A binder for this site on a DUF5640 domain-containing protein from Bacilli faces a mixed surface, where aromatic and aliphatic side chains, carried largely on strands, lie beside charged ones. It has to cover nonpolar atoms while leaving polar groups with partners or access to water. The binder is a nanobody, and both chains are numbered sequentially, without an antibody numbering scheme. All structures and changes in binding described here are predictions, not measurements.

The target sequence is: MSCFAFFTIFLLTACGASTQDNLQSQKWNVVATNGEAYTASFGQDTITFTFAGISMGFSYSIDGDVLTMERQDSDEGPISFNIEKNSDEYTFTAQTEDVKDQYGDLTLSEAK

The starting nanobody is: EVQLVESGGGLVQAGGSLRLSCVASGITLGGTTAAWYRQPPGNERDWVATIFGMIGGYADSVKGRFTVSRDNAKNTLYLQMNSLEPEDTATYYCWDNDYAIWGQGTLVTVSS

A model of the two together, with the target as the first chain:
Amino acid sequence: MSCFAFFTIFLLTACGASTQDNLQSQKWNVVATNGEAYTASFGQDTITFTFAGISMGFSYSIDGDVLTMERQDSDEGPISFNIEKNSDEYTFTAQTEDVKDQYGDLTLSEAK
Amino acid sequence: EVQLVESGGGLVQAGGSLRLSCVASGITLGGTTAAWYRQPPGNERDWVATIFGMIGGYADSVKGRFTVSRDNAKNTLYLQMNSLEPEDTATYYCWDNDYAIWGQGTLVTVSS
């Protein structure tokens, strides 16, 4: 369960789960701003992106509202996104133009 | 004019490394499915690796040795080939599935 900072003391009963916990709780449909689409599964230390039976793993960490991930099959540097939650969806906004050019901004919605 | 132009092939000793490049003109590689294929002398063209957004897939014979990547700012597809074996000797072609176009090929010869 995710916590959002509010002044309403007893209305924060949904607090207790981190963003990482929420992402780990299910599989996600992912759509990039360039039209690319995948599914994503968040493990303890790895995000697995899948399309047409092909999977790629990224090691990841979340610090506050920042996701950082790295391809497991190369020594290329970290890829960082800002995380926003919009109802039942997450938006990962690329932190740099290079990340945006390579991967776009991502929208994650619940996979059925 | 739409074209894909491979470069970086050559003669290399077994155990060595090469990096192939494929520069696209007249199309944008970002957002497409792109791939490397290879044709060993006297044989059919075989799939080597595919990249689509965050997903990279590999033929079993090259997993752990080859890495596919794409630099969207340079409109270039790459294949990093490490721990090369004589069986990797082939003409390497890049392919874009969305535009249905092949490059001209670049020859890689791995000597024992």

Initially, the binder's CDR2 sets Phe52, Met54 and Ile55 against the target's nonpolar residues. The Gly31 backbone in CDR1 and Arg70 in the framework both engage target Glu36. Each trial is compared with the parent sequence, meaning the best design so far.

Against the starting sequence, G53R with I55M likely loses on binding. In CDR2, Gly53 only grazes target Glu36, Tyr38 and Tyr103, while Ile55 rests against target Tyr38, Phe49, Thr50, Phe51, Ile54 and Met56. The variant cannot be placed reliably. Arginine may crowd the interface or methionine may fit poorly, but the two effects cannot be separated.

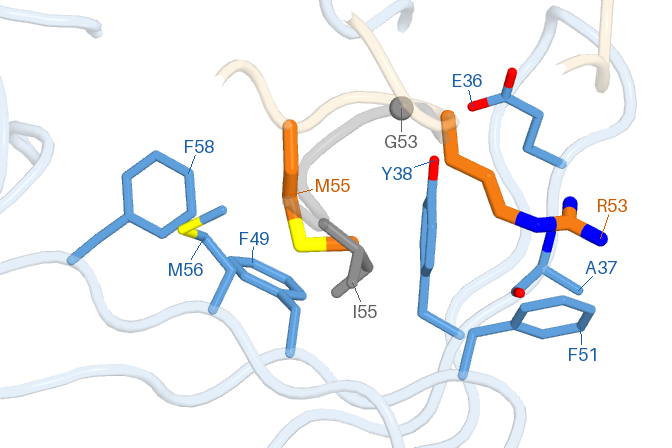
G53R and I55M near target Glu36, Tyr38 and Phe49, with old side chains gray, new ones orange and target residues blue. Only one of the repeated predictions is pictured each time, with dashes for its possible hydrogen bonds; some don't hold up in repeat predictions, and the text doesn't count them.

The G30K, G56R variant is predicted to bind far more tightly than the parent sequence. Lys30 in CDR1 meets target Asn34, where glycine had no lasting contact. In CDR2, Gly56 only brushed the target, whereas Arg56 forms salt bridges with target Asp73 and Glu76 and lies against target Arg71 despite their like charges. The binder's Met54 backbone gains a hydrogen bond to Arg71, while binder Tyr58, Thr67 and Val68 lose theirs to the target. The salt bridges plausibly help, though neither substitution is tested alone. Both are carried forward.

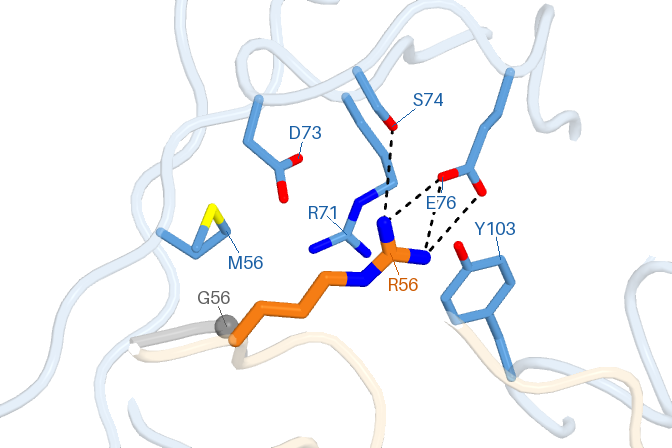
G56R beside target Arg71, Asp73 and Glu76.

In the K30E, I55N variant, the predicted association is far weaker than in the parent sequence. The charge beside target Asn34 is reversed, and a polar amide replaces the hydrocarbon facing target Tyr38, Phe49 and Ile54. No dependable complex emerges. Burying that amide could be costly, but the glutamate may contribute too.

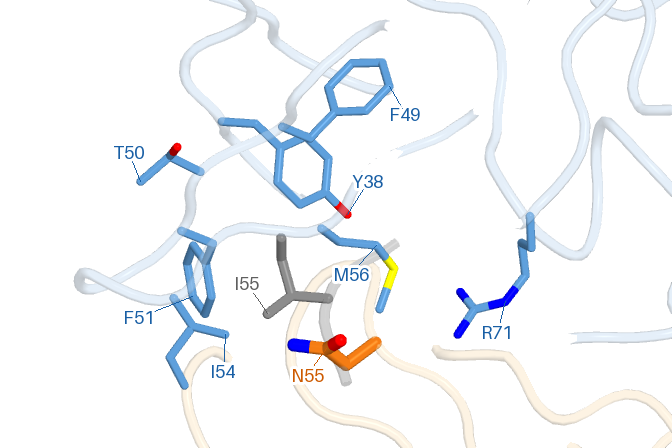
I55N among target Tyr38, Phe49 and Ile54.

Against the parent sequence, F52P with R56Y likely loses heavily on binding. Proline removes the ring lying against target Glu36, Tyr38 and Phe51 and constrains the CDR2 backbone, while tyrosine cannot make the salt bridges of Arg56. Either could explain the loss, and the variant's placement is too uncertain to show new contacts.

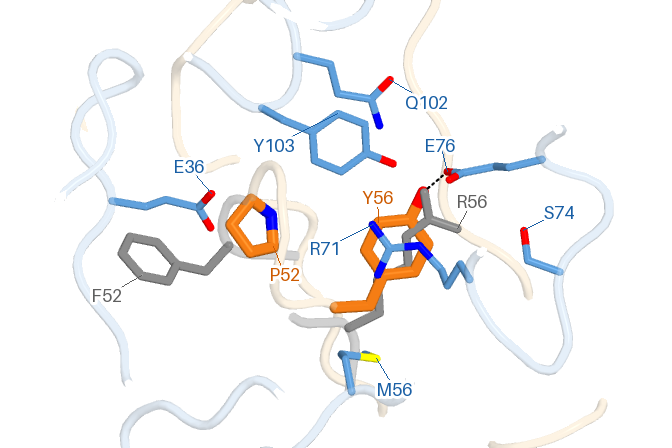
F52P and R56Y near target Glu36, Arg71 and Glu76.

The M54L variant is expected to bind more tightly than the parent sequence. Leucine keeps the backbone hydrogen bonds to target Tyr38 and Arg71 and stays in the pocket lined by target Tyr38, Phe49, Phe58, Met69 and Tyr103, although it no longer reaches Leu106. Binder Asn72 gains hydrogen bonding to target Gln102, and Arg56 loses its salt bridge to target Asp73. Being less flexible than methionine, leucine may give up less freedom on burial. It joins the parent sequence.

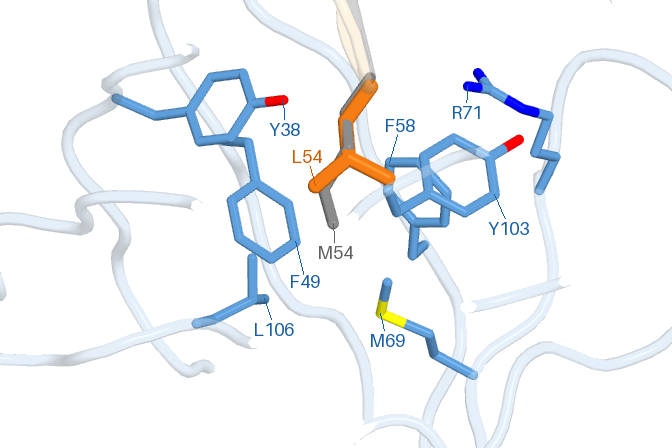
M54L among target Tyr38, Phe49, Phe58, Met69 and Tyr103.

In the I55L variant, modelled binding is far weaker than in the parent sequence. Leucine still touches target Tyr38, Phe49 and Ile54, exchanging Thr50 for Phe51. Elsewhere, binder Gly31 loses its hydrogen bond to target Glu36, and Asn72 its bond to the backbone of target Gln102. Since the two side chains are isomers, shape appears to matter: isoleucine's branch close to the backbone may help seat the loop.

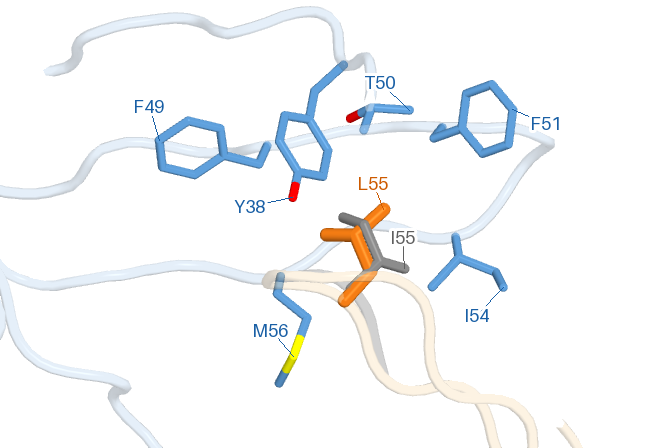
I55L beside target Tyr38, Phe49, Phe51 and Ile54.

Against the parent sequence, T32N likely loses by a wide margin, and no reliable binding arrangement is found. Thr32 in CDR1 has no persistent target contact, so the contacts do not explain the result. An effect on the loop's conformation is possible.

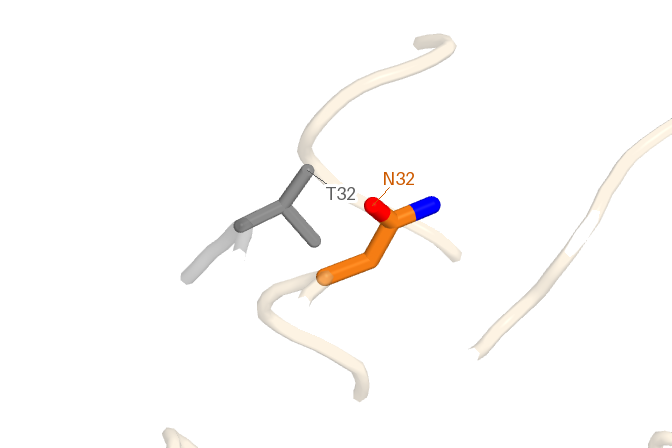
T32N, with no target residue close enough to be drawn.

The G31A, F52I variant is predicted to bind far less tightly than the parent sequence. Ala31 lacks glycine's backbone hydrogen bond to target Glu36, and Ile52 keeps target Phe51 but loses Glu36 and Tyr38. Binder Lys30 also leaves target Asn34, and Asn72 loses hydrogen bonding to target Gln102. The added methyl, the missing ring or both may unsettle the fit around Glu36.

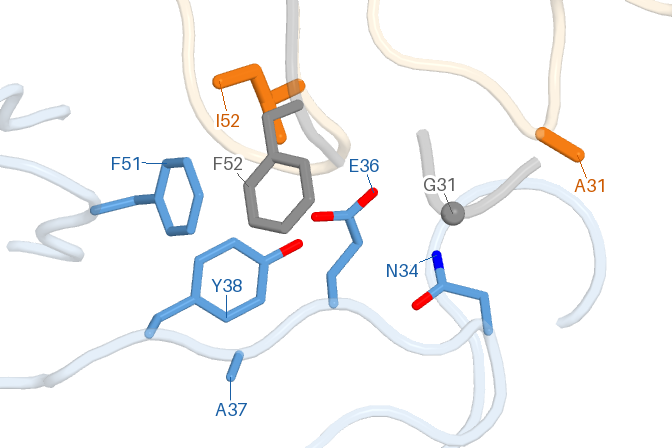
G31A and F52I near target Glu36, Tyr38 and Phe51.

In the F52Y, G57D variant, computed binding is stronger than in the parent sequence. Tyr52 preserves the ring's contacts with target Glu36, Tyr38 and Phe51 and adds a hydrogen bond to the backbone of target Ala37. Asp57, also in CDR2, settles against target Ile54, which glycine scarcely reached. The hydroxyl seems well suited to an available backbone partner, but the gain belongs to the pair, and both substitutions are kept.

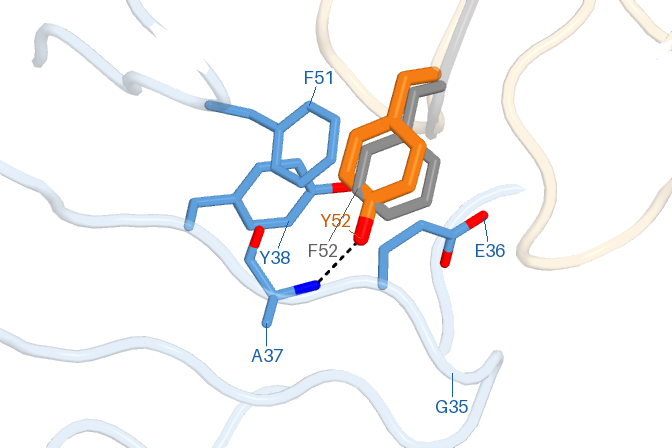
F52Y beside target Glu36, Ala37, Tyr38 and Phe51.

Against the parent sequence, A100D likely ties on binding. Neither residue at this CDR3 position makes a stable target contact, which is consistent with the charge having little effect. Alanine is retained.

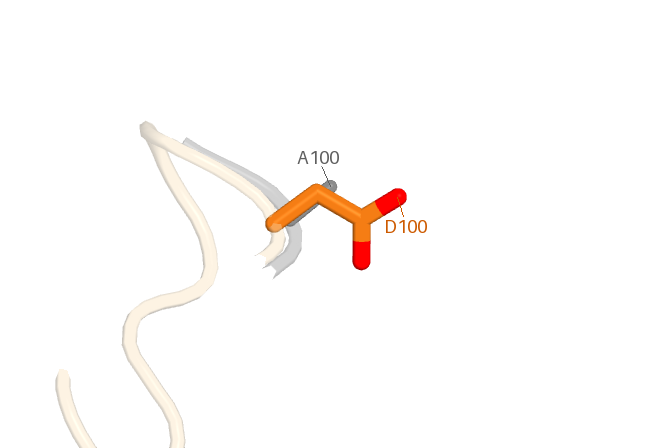
A100D, with no target residue within drawing range.

The L54P, R56M variant is expected to bind less tightly than the parent sequence. Pro54 remains in the pocket but loses target Met69 and the backbone hydrogen bonds to target Tyr38 and Arg71; proline notably has no amide hydrogen to donate. The new methionine touches target Met56 and Arg71 but cannot form a salt bridge with Glu76. Binder Tyr58 and Val68 recover hydrogen bonds to the target, apparently without offsetting these losses.

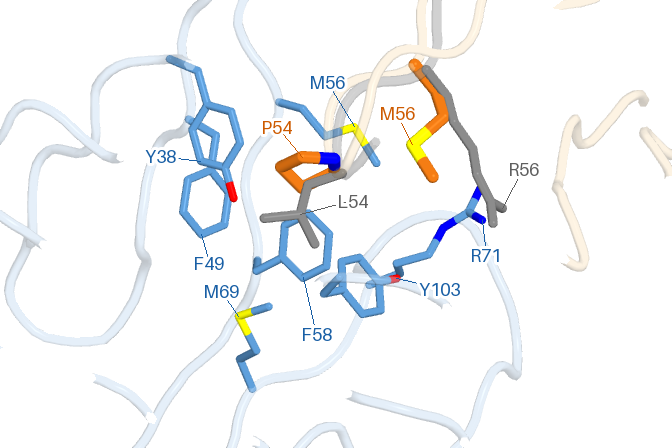
L54P and R56M near target Tyr38, Phe49, Met56 and Arg71.

In the I55D variant, predicted binding is far weaker than in the parent sequence, and its position on the target is unresolved. Isoleucine's neighbours, target Tyr38, Phe49 and Ile54, offer a carboxylate no countercharge, so stripping away its water would probably be costly.

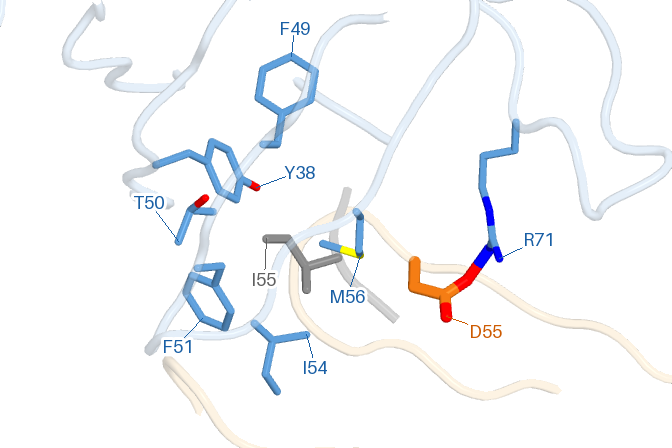
I55D among target Tyr38, Phe49 and Ile54.

Against the parent sequence, Y52F with L54W likely loses badly, yielding no trustworthy complex. Phenylalanine lacks the hydroxyl that can bond to target Ala37, and tryptophan brings a bulky indole to leucine's pocket. Because earlier parent sequences accommodate Phe52, crowding by tryptophan is the more plausible cause, though it is not isolated.

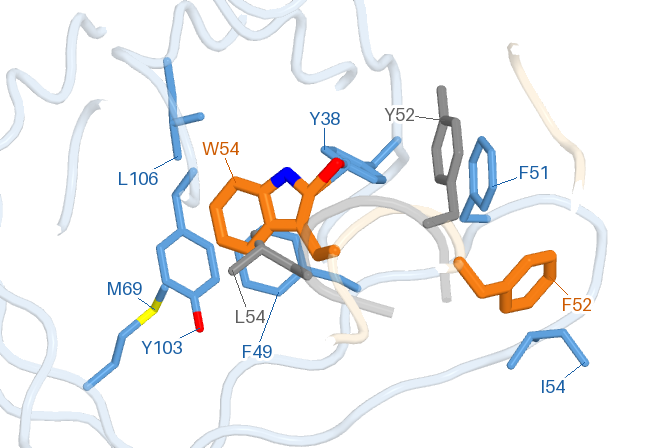
Y52F and L54W near target Tyr38, Phe49, Phe51 and Tyr103.

The G53Y, L54A variant is predicted to bind far less tightly than the parent sequence, and it too cannot be positioned with confidence. Tyrosine adds bulk where glycine skims target Glu36, Tyr38, Arg71 and Tyr103, while alanine would leave much of the pocket empty. Either change could be responsible.

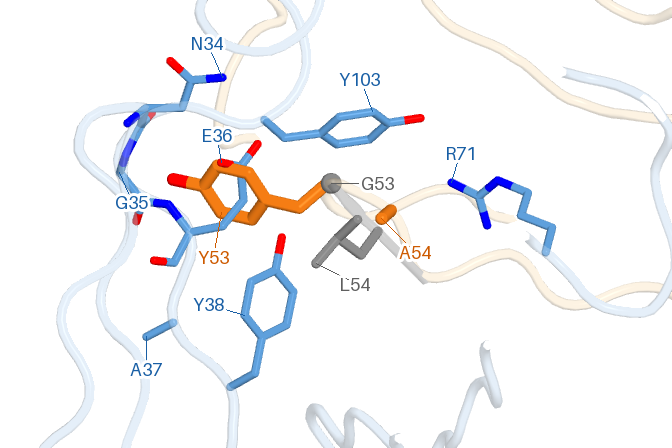
G53Y and L54A, laid onto the parent's pose, near target Glu36, Tyr38, Arg71 and Tyr103.

In the K30N, L54Y variant, modelled binding is far weaker than in the parent sequence. Yet Asn30 adds a hydrogen bond to target Asn34, Tyr54 keeps leucine's contacts and reaches target Leu106, and the binder's Gly53 backbone bonds to target Glu36. These contacts do not account for the loss. Strain from the larger ring or removal of lysine's charge might.

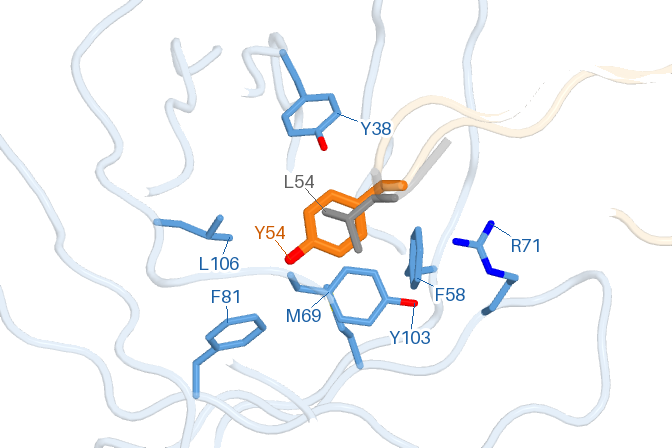
L54Y among target Tyr38, Phe58, Met69, Tyr103 and Leu106.

Against the parent sequence, Y52F with R56N likely loses by a large margin. Phe52 retains only target Phe51, and Asn56 touches target Met56 instead of Arg71 and Glu76. Binder Lys30 moves from target Asn34 into a salt bridge with Asp101, while binder Gly31 and Arg70 both release target Glu36. Together, the substitutions appear to shift the binder away from its polar anchors.

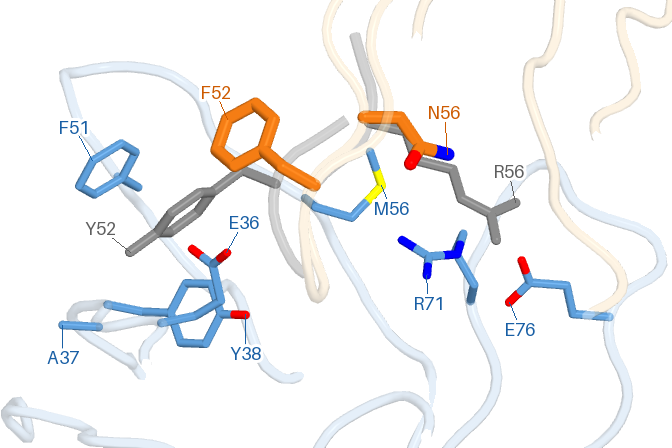
Y52F and R56N near target Glu36, Ala37, Phe51, Arg71 and Glu76.

The best design overall carries G30K, F52Y, M54L, G56R and G57D. It is predicted to bind far more tightly than the starting nanobody, with a confidently modelled interface.

Its sequence is: EVQLVESGGGLVQAGGSLRLSCVASGITLKGTTAAWYRQPPGNERDWVATIYGLIRDYADSVKGRFTVSRDNAKNTLYLQMNSLEPEDTATYYCWDNDYAIWGQGTLVTVSS

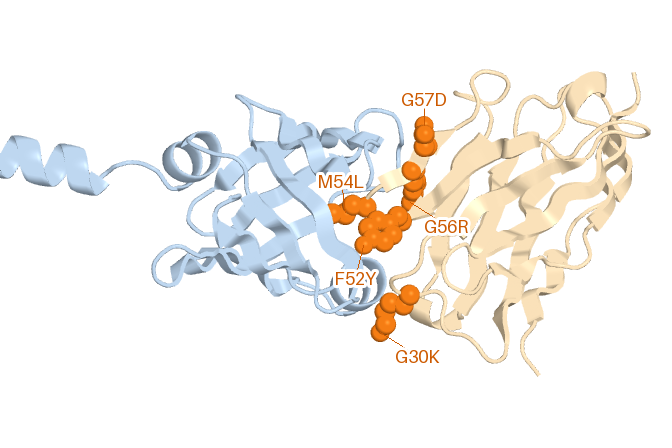
The final complex, with the target pale blue, the binder pale orange and side chains that differ from the start as orange spheres.

For this target, the predictions favor a binder centred on CDR2. Position 54 is best served by a medium-sized aliphatic side chain, leucine, in the aromatic-rich pocket, with its backbone bonded to target Tyr38 and Arg71. Position 55 favors isoleucine against target Tyr38, Phe49 and Ile54. Around this core, the preferred design has Tyr52 bonding to target Ala37, Arg56 pairing with target Glu76, and Lys30 and Asp57 at the margins, although these arrive in pairs and their individual worth is uncertain. Binder Gly31 and Arg70 hold target Glu36, and binder Asn72 engages the backbone of target Asp101 and Gln102.

The predictions argue most directly against aspartate or even leucine at binder position 55, and asparagine at 32. Combined substitutions also counsel against bulk at 53, aromatic or very small residues or proline at 54, loss of the ring at 52, and loss of the positive charge at 30 or 56.